Side-chain swaps in a minibinder against a CoA-binding protein

The target is a CoA-binding protein from Nitrososphaerota.

Target sequence: MKRDGHTDEQIRTMLEGARRVAVVGMSRSAAKAAGHIPRYLDGCGYDVVPVNPNAKHICGRRSYSHIAEVEGKIDIVDVFRPSDQAASVVREALAKRPGMIWLQEGIYSGEAEELARREGVPLVYNRCIMVEHRRLVGAGGHQAR

Starting binder sequence: SEELREDAIEFFKFLYRLYKRMRKNGFSRAEIRQFLLESIRIFLKVMGIRLPDKDVEELTEAVLEEFERLAREEGR

Nothing here was measured: every structure and every effect on binding is a computed prediction.

1. What do F11I and F27Y do to the starting binder, the first parent? Result: They are predicted to weaken binding, and the variant cannot be placed reliably. In the parent, Phe11 on helix 1 rests against the target's Ala31 and His36, while Phe27 in the following loop covers its Val131, Arg134 and Arg135. Either the lost ring or the added hydroxyl could be responsible.

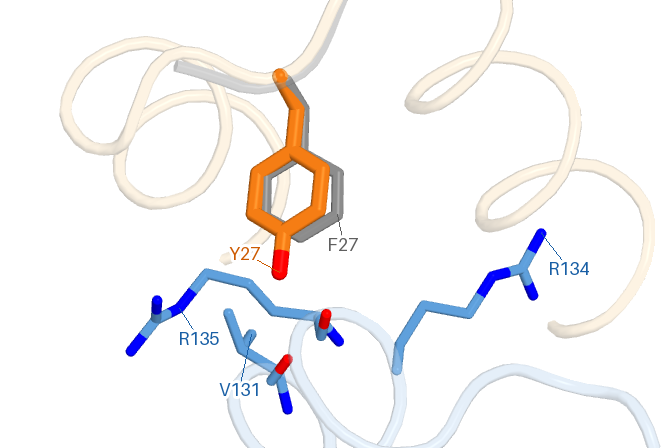
F27Y laid onto the parent's pose near Val131, Arg134 and Arg135, with the old side chain gray, the new one orange and target residues blue. Throughout, dashed lines are the polar contacts of just the one model drawn; the text follows the consensus of the predictions, so the two can differ.

2. How does the parent take F14M, L18W, I42V and F43Y? Result: The variant is a poorer predicted binder, with no dependable pose. The parent's Phe14 and Leu18 share the target's Met130, and Phe14 also reaches Ala33, His36 and Ile37. On helix 2, Ile42 meets the target's His36 and Arg39, and Phe43 its Ala30 and Ala31. Reshaping so much nonpolar surface may spoil the fit.

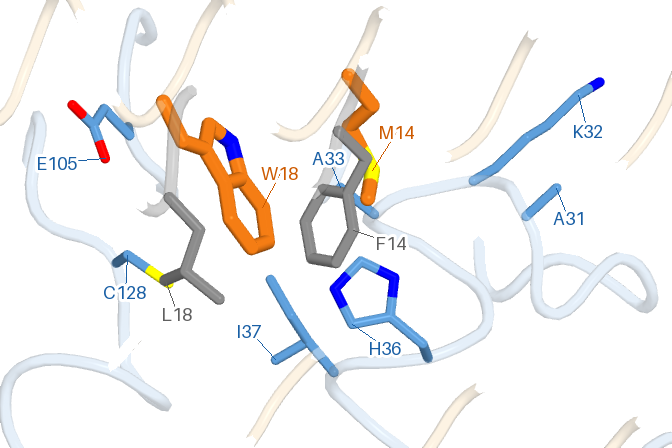
F14M and L18W near target residues including Ala33, His36 and Ile37.

3. What follows from R17Q and V46E? Result: The pair is predicted to strengthen binding greatly and gives the new parent. Glu46 on helix 2 keeps valine's contact with the target's Ala30 and adds a salt bridge to its Arg39. Binder Asn25 gains a hydrogen bond to target Arg135, though binder Leu18 and Met22 lose their contacts. The bridge plausibly helps, but R17Q may contribute even without steady target contact.

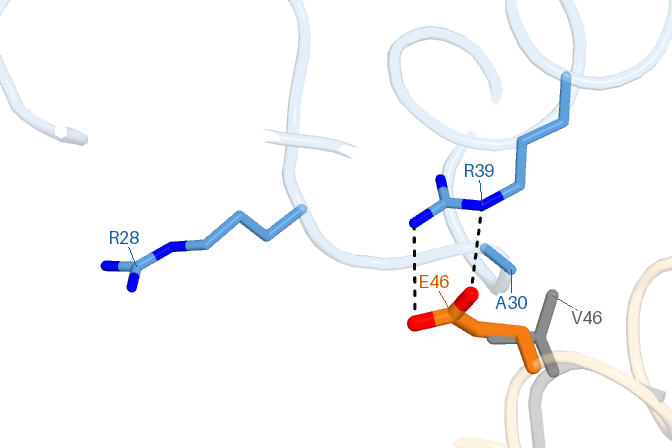
V46E with target Arg28, Ala30 and Arg39.

4. What happens with E10Y and R21K on helix 1? Result: The swaps are predicted to be deleterious, so the parent stays. Lys21 preserves arginine's contacts with the target's Glu105 and Val131, salt bridge included, and adds Cys128. Tyr10 only grazes the target's Ala31, whereas glutamate lay against Ala31 and Lys32. Removing an acid beside that lysine may be the cost.

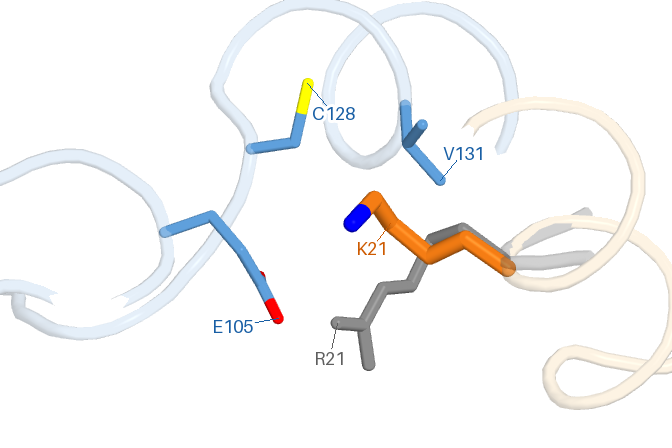
R21K with target Glu105, Cys128 and Val131.

5. How do F27I and I42T fare? Result: They are predicted to be severely damaging and are dropped. Ile27 keeps the target's Arg135 but loses Arg134. Thr42 reaches only the target's His36, where isoleucine also met Arg39 and Tyr40. Both side chains shrink, but the loop swap may matter more, since a flat ring suits the long stems of arginines.

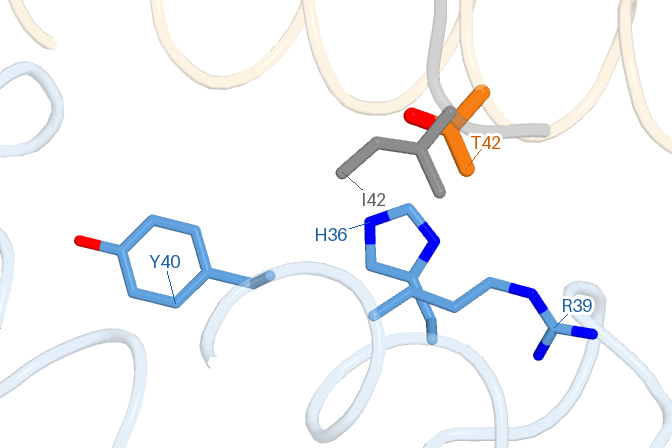
I42T with target His36, Arg39 and Tyr40.

6. What is the effect of E10D with F14L? Result: The combination is predicted to be neutral, and the parent stands. The shorter Asp10 trades glutamate's packing for a salt bridge with the target's Lys32. Leu14 holds the target's Ala33 and His36 but no longer reaches Ile37. A gain and a loss may be cancelling.

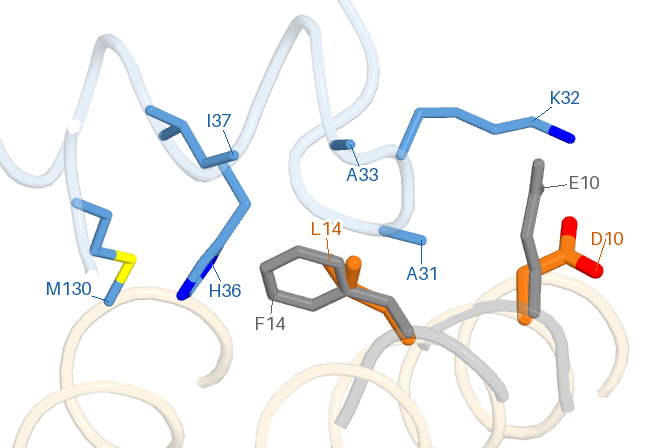
F14L and E10D near target Ala31, Lys32, Ala33, His36, Ile37 and Met130.

7. And E10D with F35M? Result: This variant is a better predicted binder and becomes the parent. Asp10 again pairs with the target's Lys32. Met35 on helix 2 touches the target's Tyr40, Met130 and Arg134, as phenylalanine did. Binder Ser39 hydrogen-bonds to target His36, as it also does in variant 6. Keeping Phe14, or methionine's flexibility, could explain the difference between these variants.

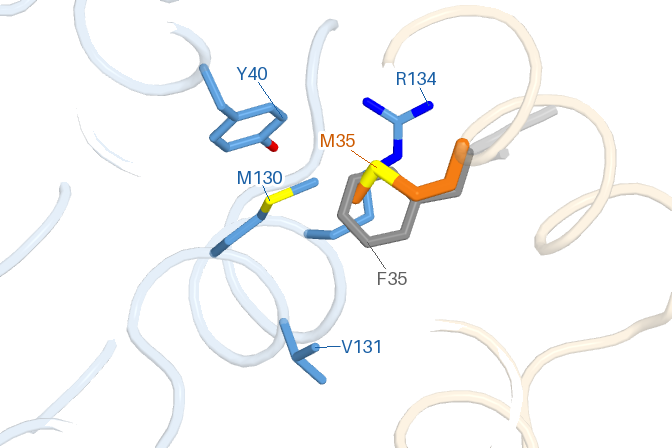
F35M with target Tyr40, Met130, Val131 and Arg134.

8. What comes of N25A and E38P? Result: Binding is predicted to weaken sharply, and neither swap is kept. Ala25, on helix 1, loses asparagine's contact with the target's Arg135, and Pro38 loses glutamate's salt bridge to its Arg134. Proline also lacks the backbone NH that a helix relies on, so it may distort helix 2.

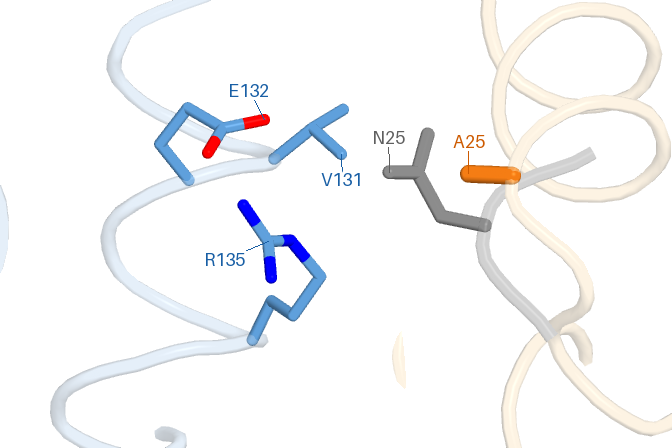
N25A with target Val131, Glu132 and Arg135.

9. What about D10E together with F11Y? Result: These swaps are predicted to be strongly deleterious, leaving the parent in place. Glu10 lies against the target's Ala31 and Lys32 without aspartate's salt bridge, and binder Ser39 loses its hydrogen bond. Tyr11 has the same neighbours as phenylalanine. Its hydroxyl may be poorly accommodated, but the contacts do not fully explain so large a drop.

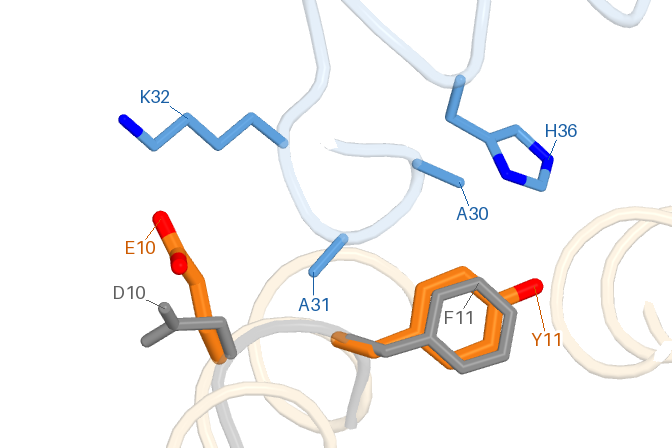
F11Y and D10E with target Ala30, Ala31, Lys32 and His36.

10. How does the binder respond to R21S, I42A, E46V and V63I? Result: The set is predicted to be advantageous and is carried forward. Ser21 replaces arginine's salt bridge to the target's Glu105 with a hydrogen bond. Ala42 scarcely reaches the target's His36, Val46 gives up the bridge to its Arg39, and position 63 on helix 3 stays out of contact. Meanwhile binder Phe11 gains a backbone-to-backbone hydrogen bond with target Ala31, Asp10 also settles against that alanine, and Met22 regains target Val131. Smaller side chains may let the binder seat more closely, though no swap can be credited alone.

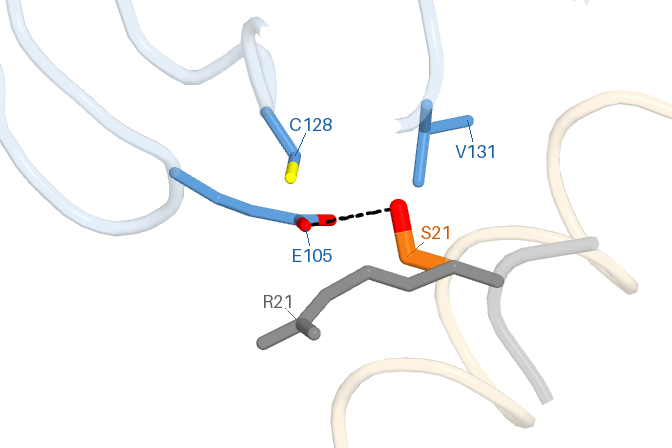
R21S with target Glu105, Cys128 and Val131.

11. What do K24E and V46Q change? Result: They are predicted to be tolerated, without a gain, so the parent remains. Glu24 on helix 1 loses lysine's salt bridge to the target's Glu105, while Gln46 touches its Ala30 as valine did. A new hydrogen bond from binder Asn25 to target Lys2 may compensate, or the lost bridge may contribute little.

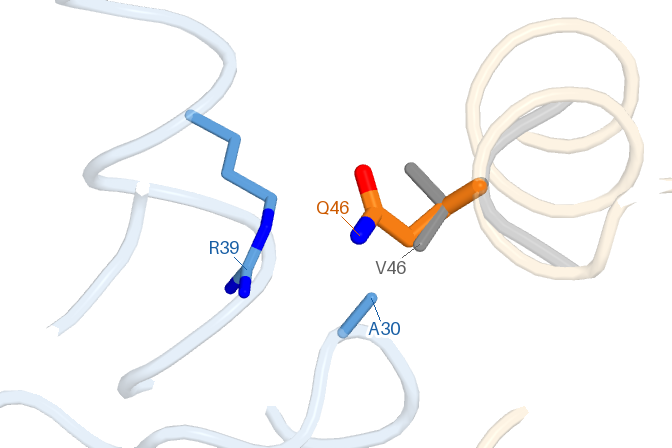
V46Q with target Ala30 and Arg39.

12. Where do F11L, M22I, E31G and E38W lead? Result: The variant is a far poorer predicted binder, with no trustworthy pose, and is discarded. The parent's Phe11 and Met22 touch the target's Ala31 and Val131 respectively. Trp38 cannot reproduce glutamate's salt bridge to target Arg134. The binder's Glu31 makes no steady contact, but glycine there could loosen helix 2.

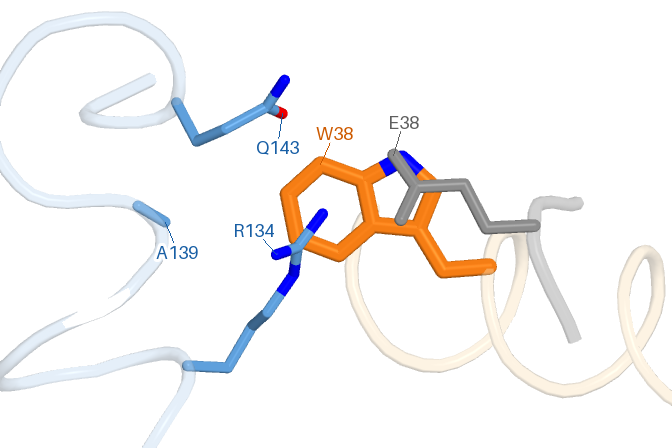
E38W with target Arg134, Ala139 and Gln143.

13. What happens when F27Y accompanies A42Y? Result: The pair is predicted to be highly damaging and is set aside. Tyr27 adds hydrogen bonds to the target's Glu132 and Arg135 but leaves Arg134. Tyr42 reaches the target's His36 and Arg39, much further than alanine, while binder Asp10 loses its salt bridge. The extra bulk may shift the binder, outweighing the new contacts.

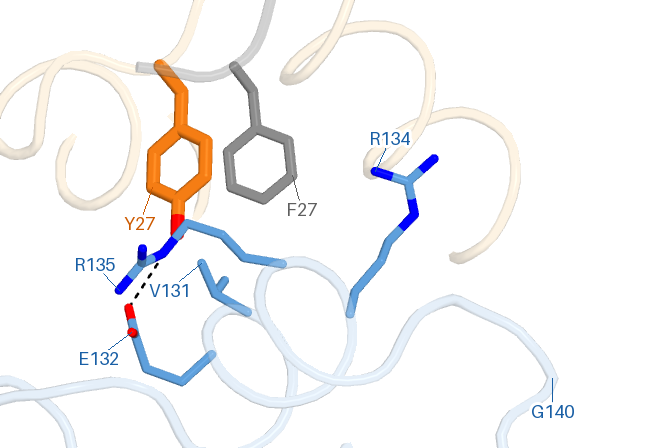
F27Y near target Val131, Glu132, Arg134 and Arg135.

14. How do F11H and M22H compare with the parent? Result: They are predicted to weaken binding greatly, leaving no reliable pose, and are rejected. Both put a polar ring on helix 1 where nonpolar side chains met the target's Ala31 and Val131. Burying histidine without a hydrogen-bond partner is costly, which may explain the loss.

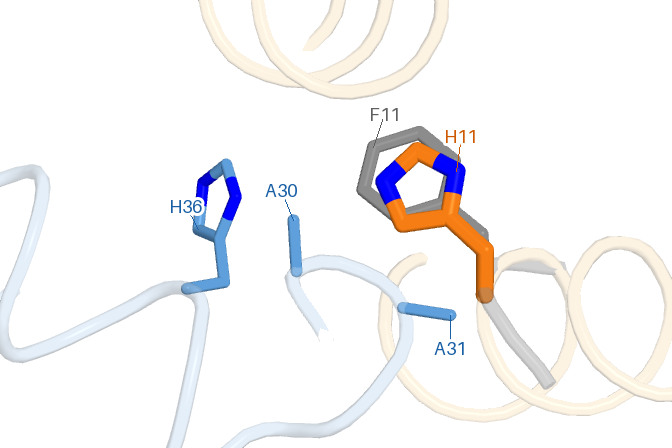
F11H with target Ala30, Ala31 and His36.

15. What do N25W, F27W, E31Y and M35K bring? Result: A much poorer predicted binder emerges, with its placement uncertain, and the parent is retained. The parent's Asn25 and Phe27 both touch the target's Val131, where paired tryptophans may crowd each other. Lys35 puts a positive charge where methionine met the target's Met130 and positively charged Arg134. Any role for Tyr31, at a noncontacting binder position, is unclear.

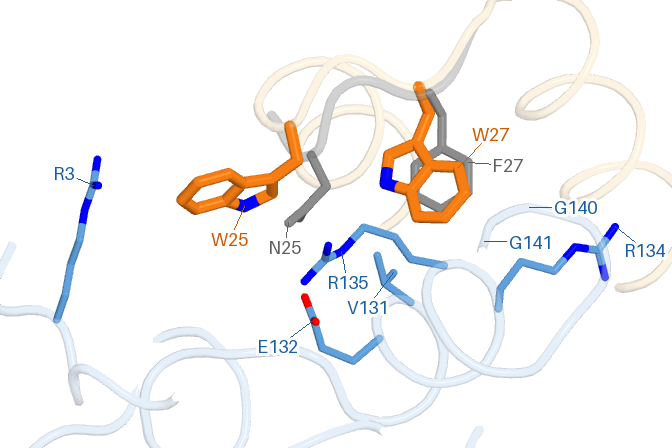
F27W and N25W laid onto the parent's pose near target residues including Val131, Arg134 and Arg135.

16. What is the effect of F11L with P52S? Result: The swaps are predicted to be neutral and are not adopted. Leu11 loses phenylalanine's contact with the target's His36 but keeps both the packing and the backbone hydrogen bond at its Ala31. Position 52, in a loop, makes no steady contact either way. Binder Asp10 still touches target Lys32, without the salt bridge. Leucine therefore seems acceptable at position 11, which points to the other swaps in variant 12.

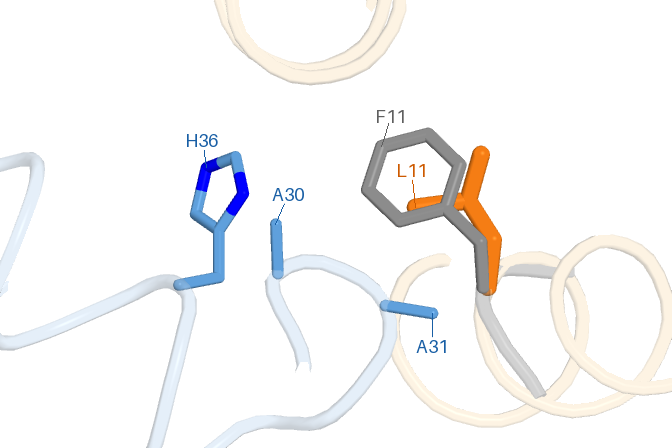
F11L with target Ala30, Ala31 and His36.

The best design is variant 10, a far better predicted binder than the start, with a confidently modelled interface. It carries E10D, R17Q, R21S, F35M, I42A and V63I, with position 46 back to valine.

Final binder sequence: SEELREDAIDFFKFLYQLYKSMRKNGFSRAEIRQMLLESIRAFLKVMGIRLPDKDVEELTEAILEEFERLAREEGR

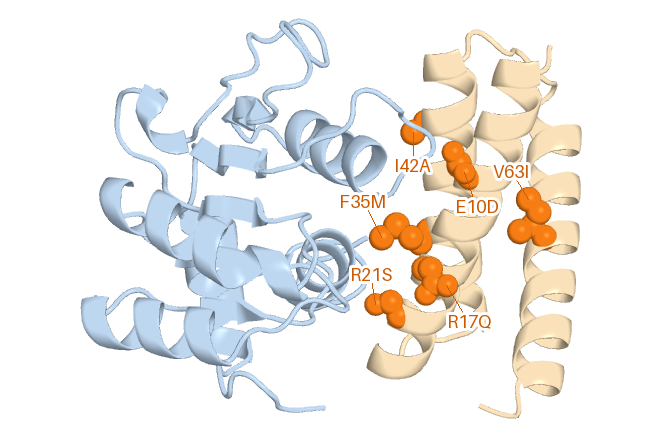
The final complex, with the target pale blue, the binder pale orange and side chains that differ from the start as orange spheres.

The predictions favor a binder that covers two patches with nonpolar side chains. At the target's Ala30 to Ile37, these are Phe11, Phe14, Phe43 and Val46, with leucine tolerated at 11 or 14 in some combinations. At its Met130 to Arg135, they are Leu18, Met22, Phe27 and Met35, with Phe14 spanning both patches. Around the edges, the predictions favor binder Asp10 beside target Lys32, Glu38 beside Arg134 and a hydrogen-bond donor such as Ser21 beside Glu105. Position 42 can be small, and salt bridges from 21, 24 and 46 appear dispensable.

Since swaps always came in groups, the cautions are inferences. The predictions disfavor replacing Phe27, putting polar rings at 11 or 22, placing a positive charge at 35, giving up Glu38, and introducing proline or glycine into helix 2.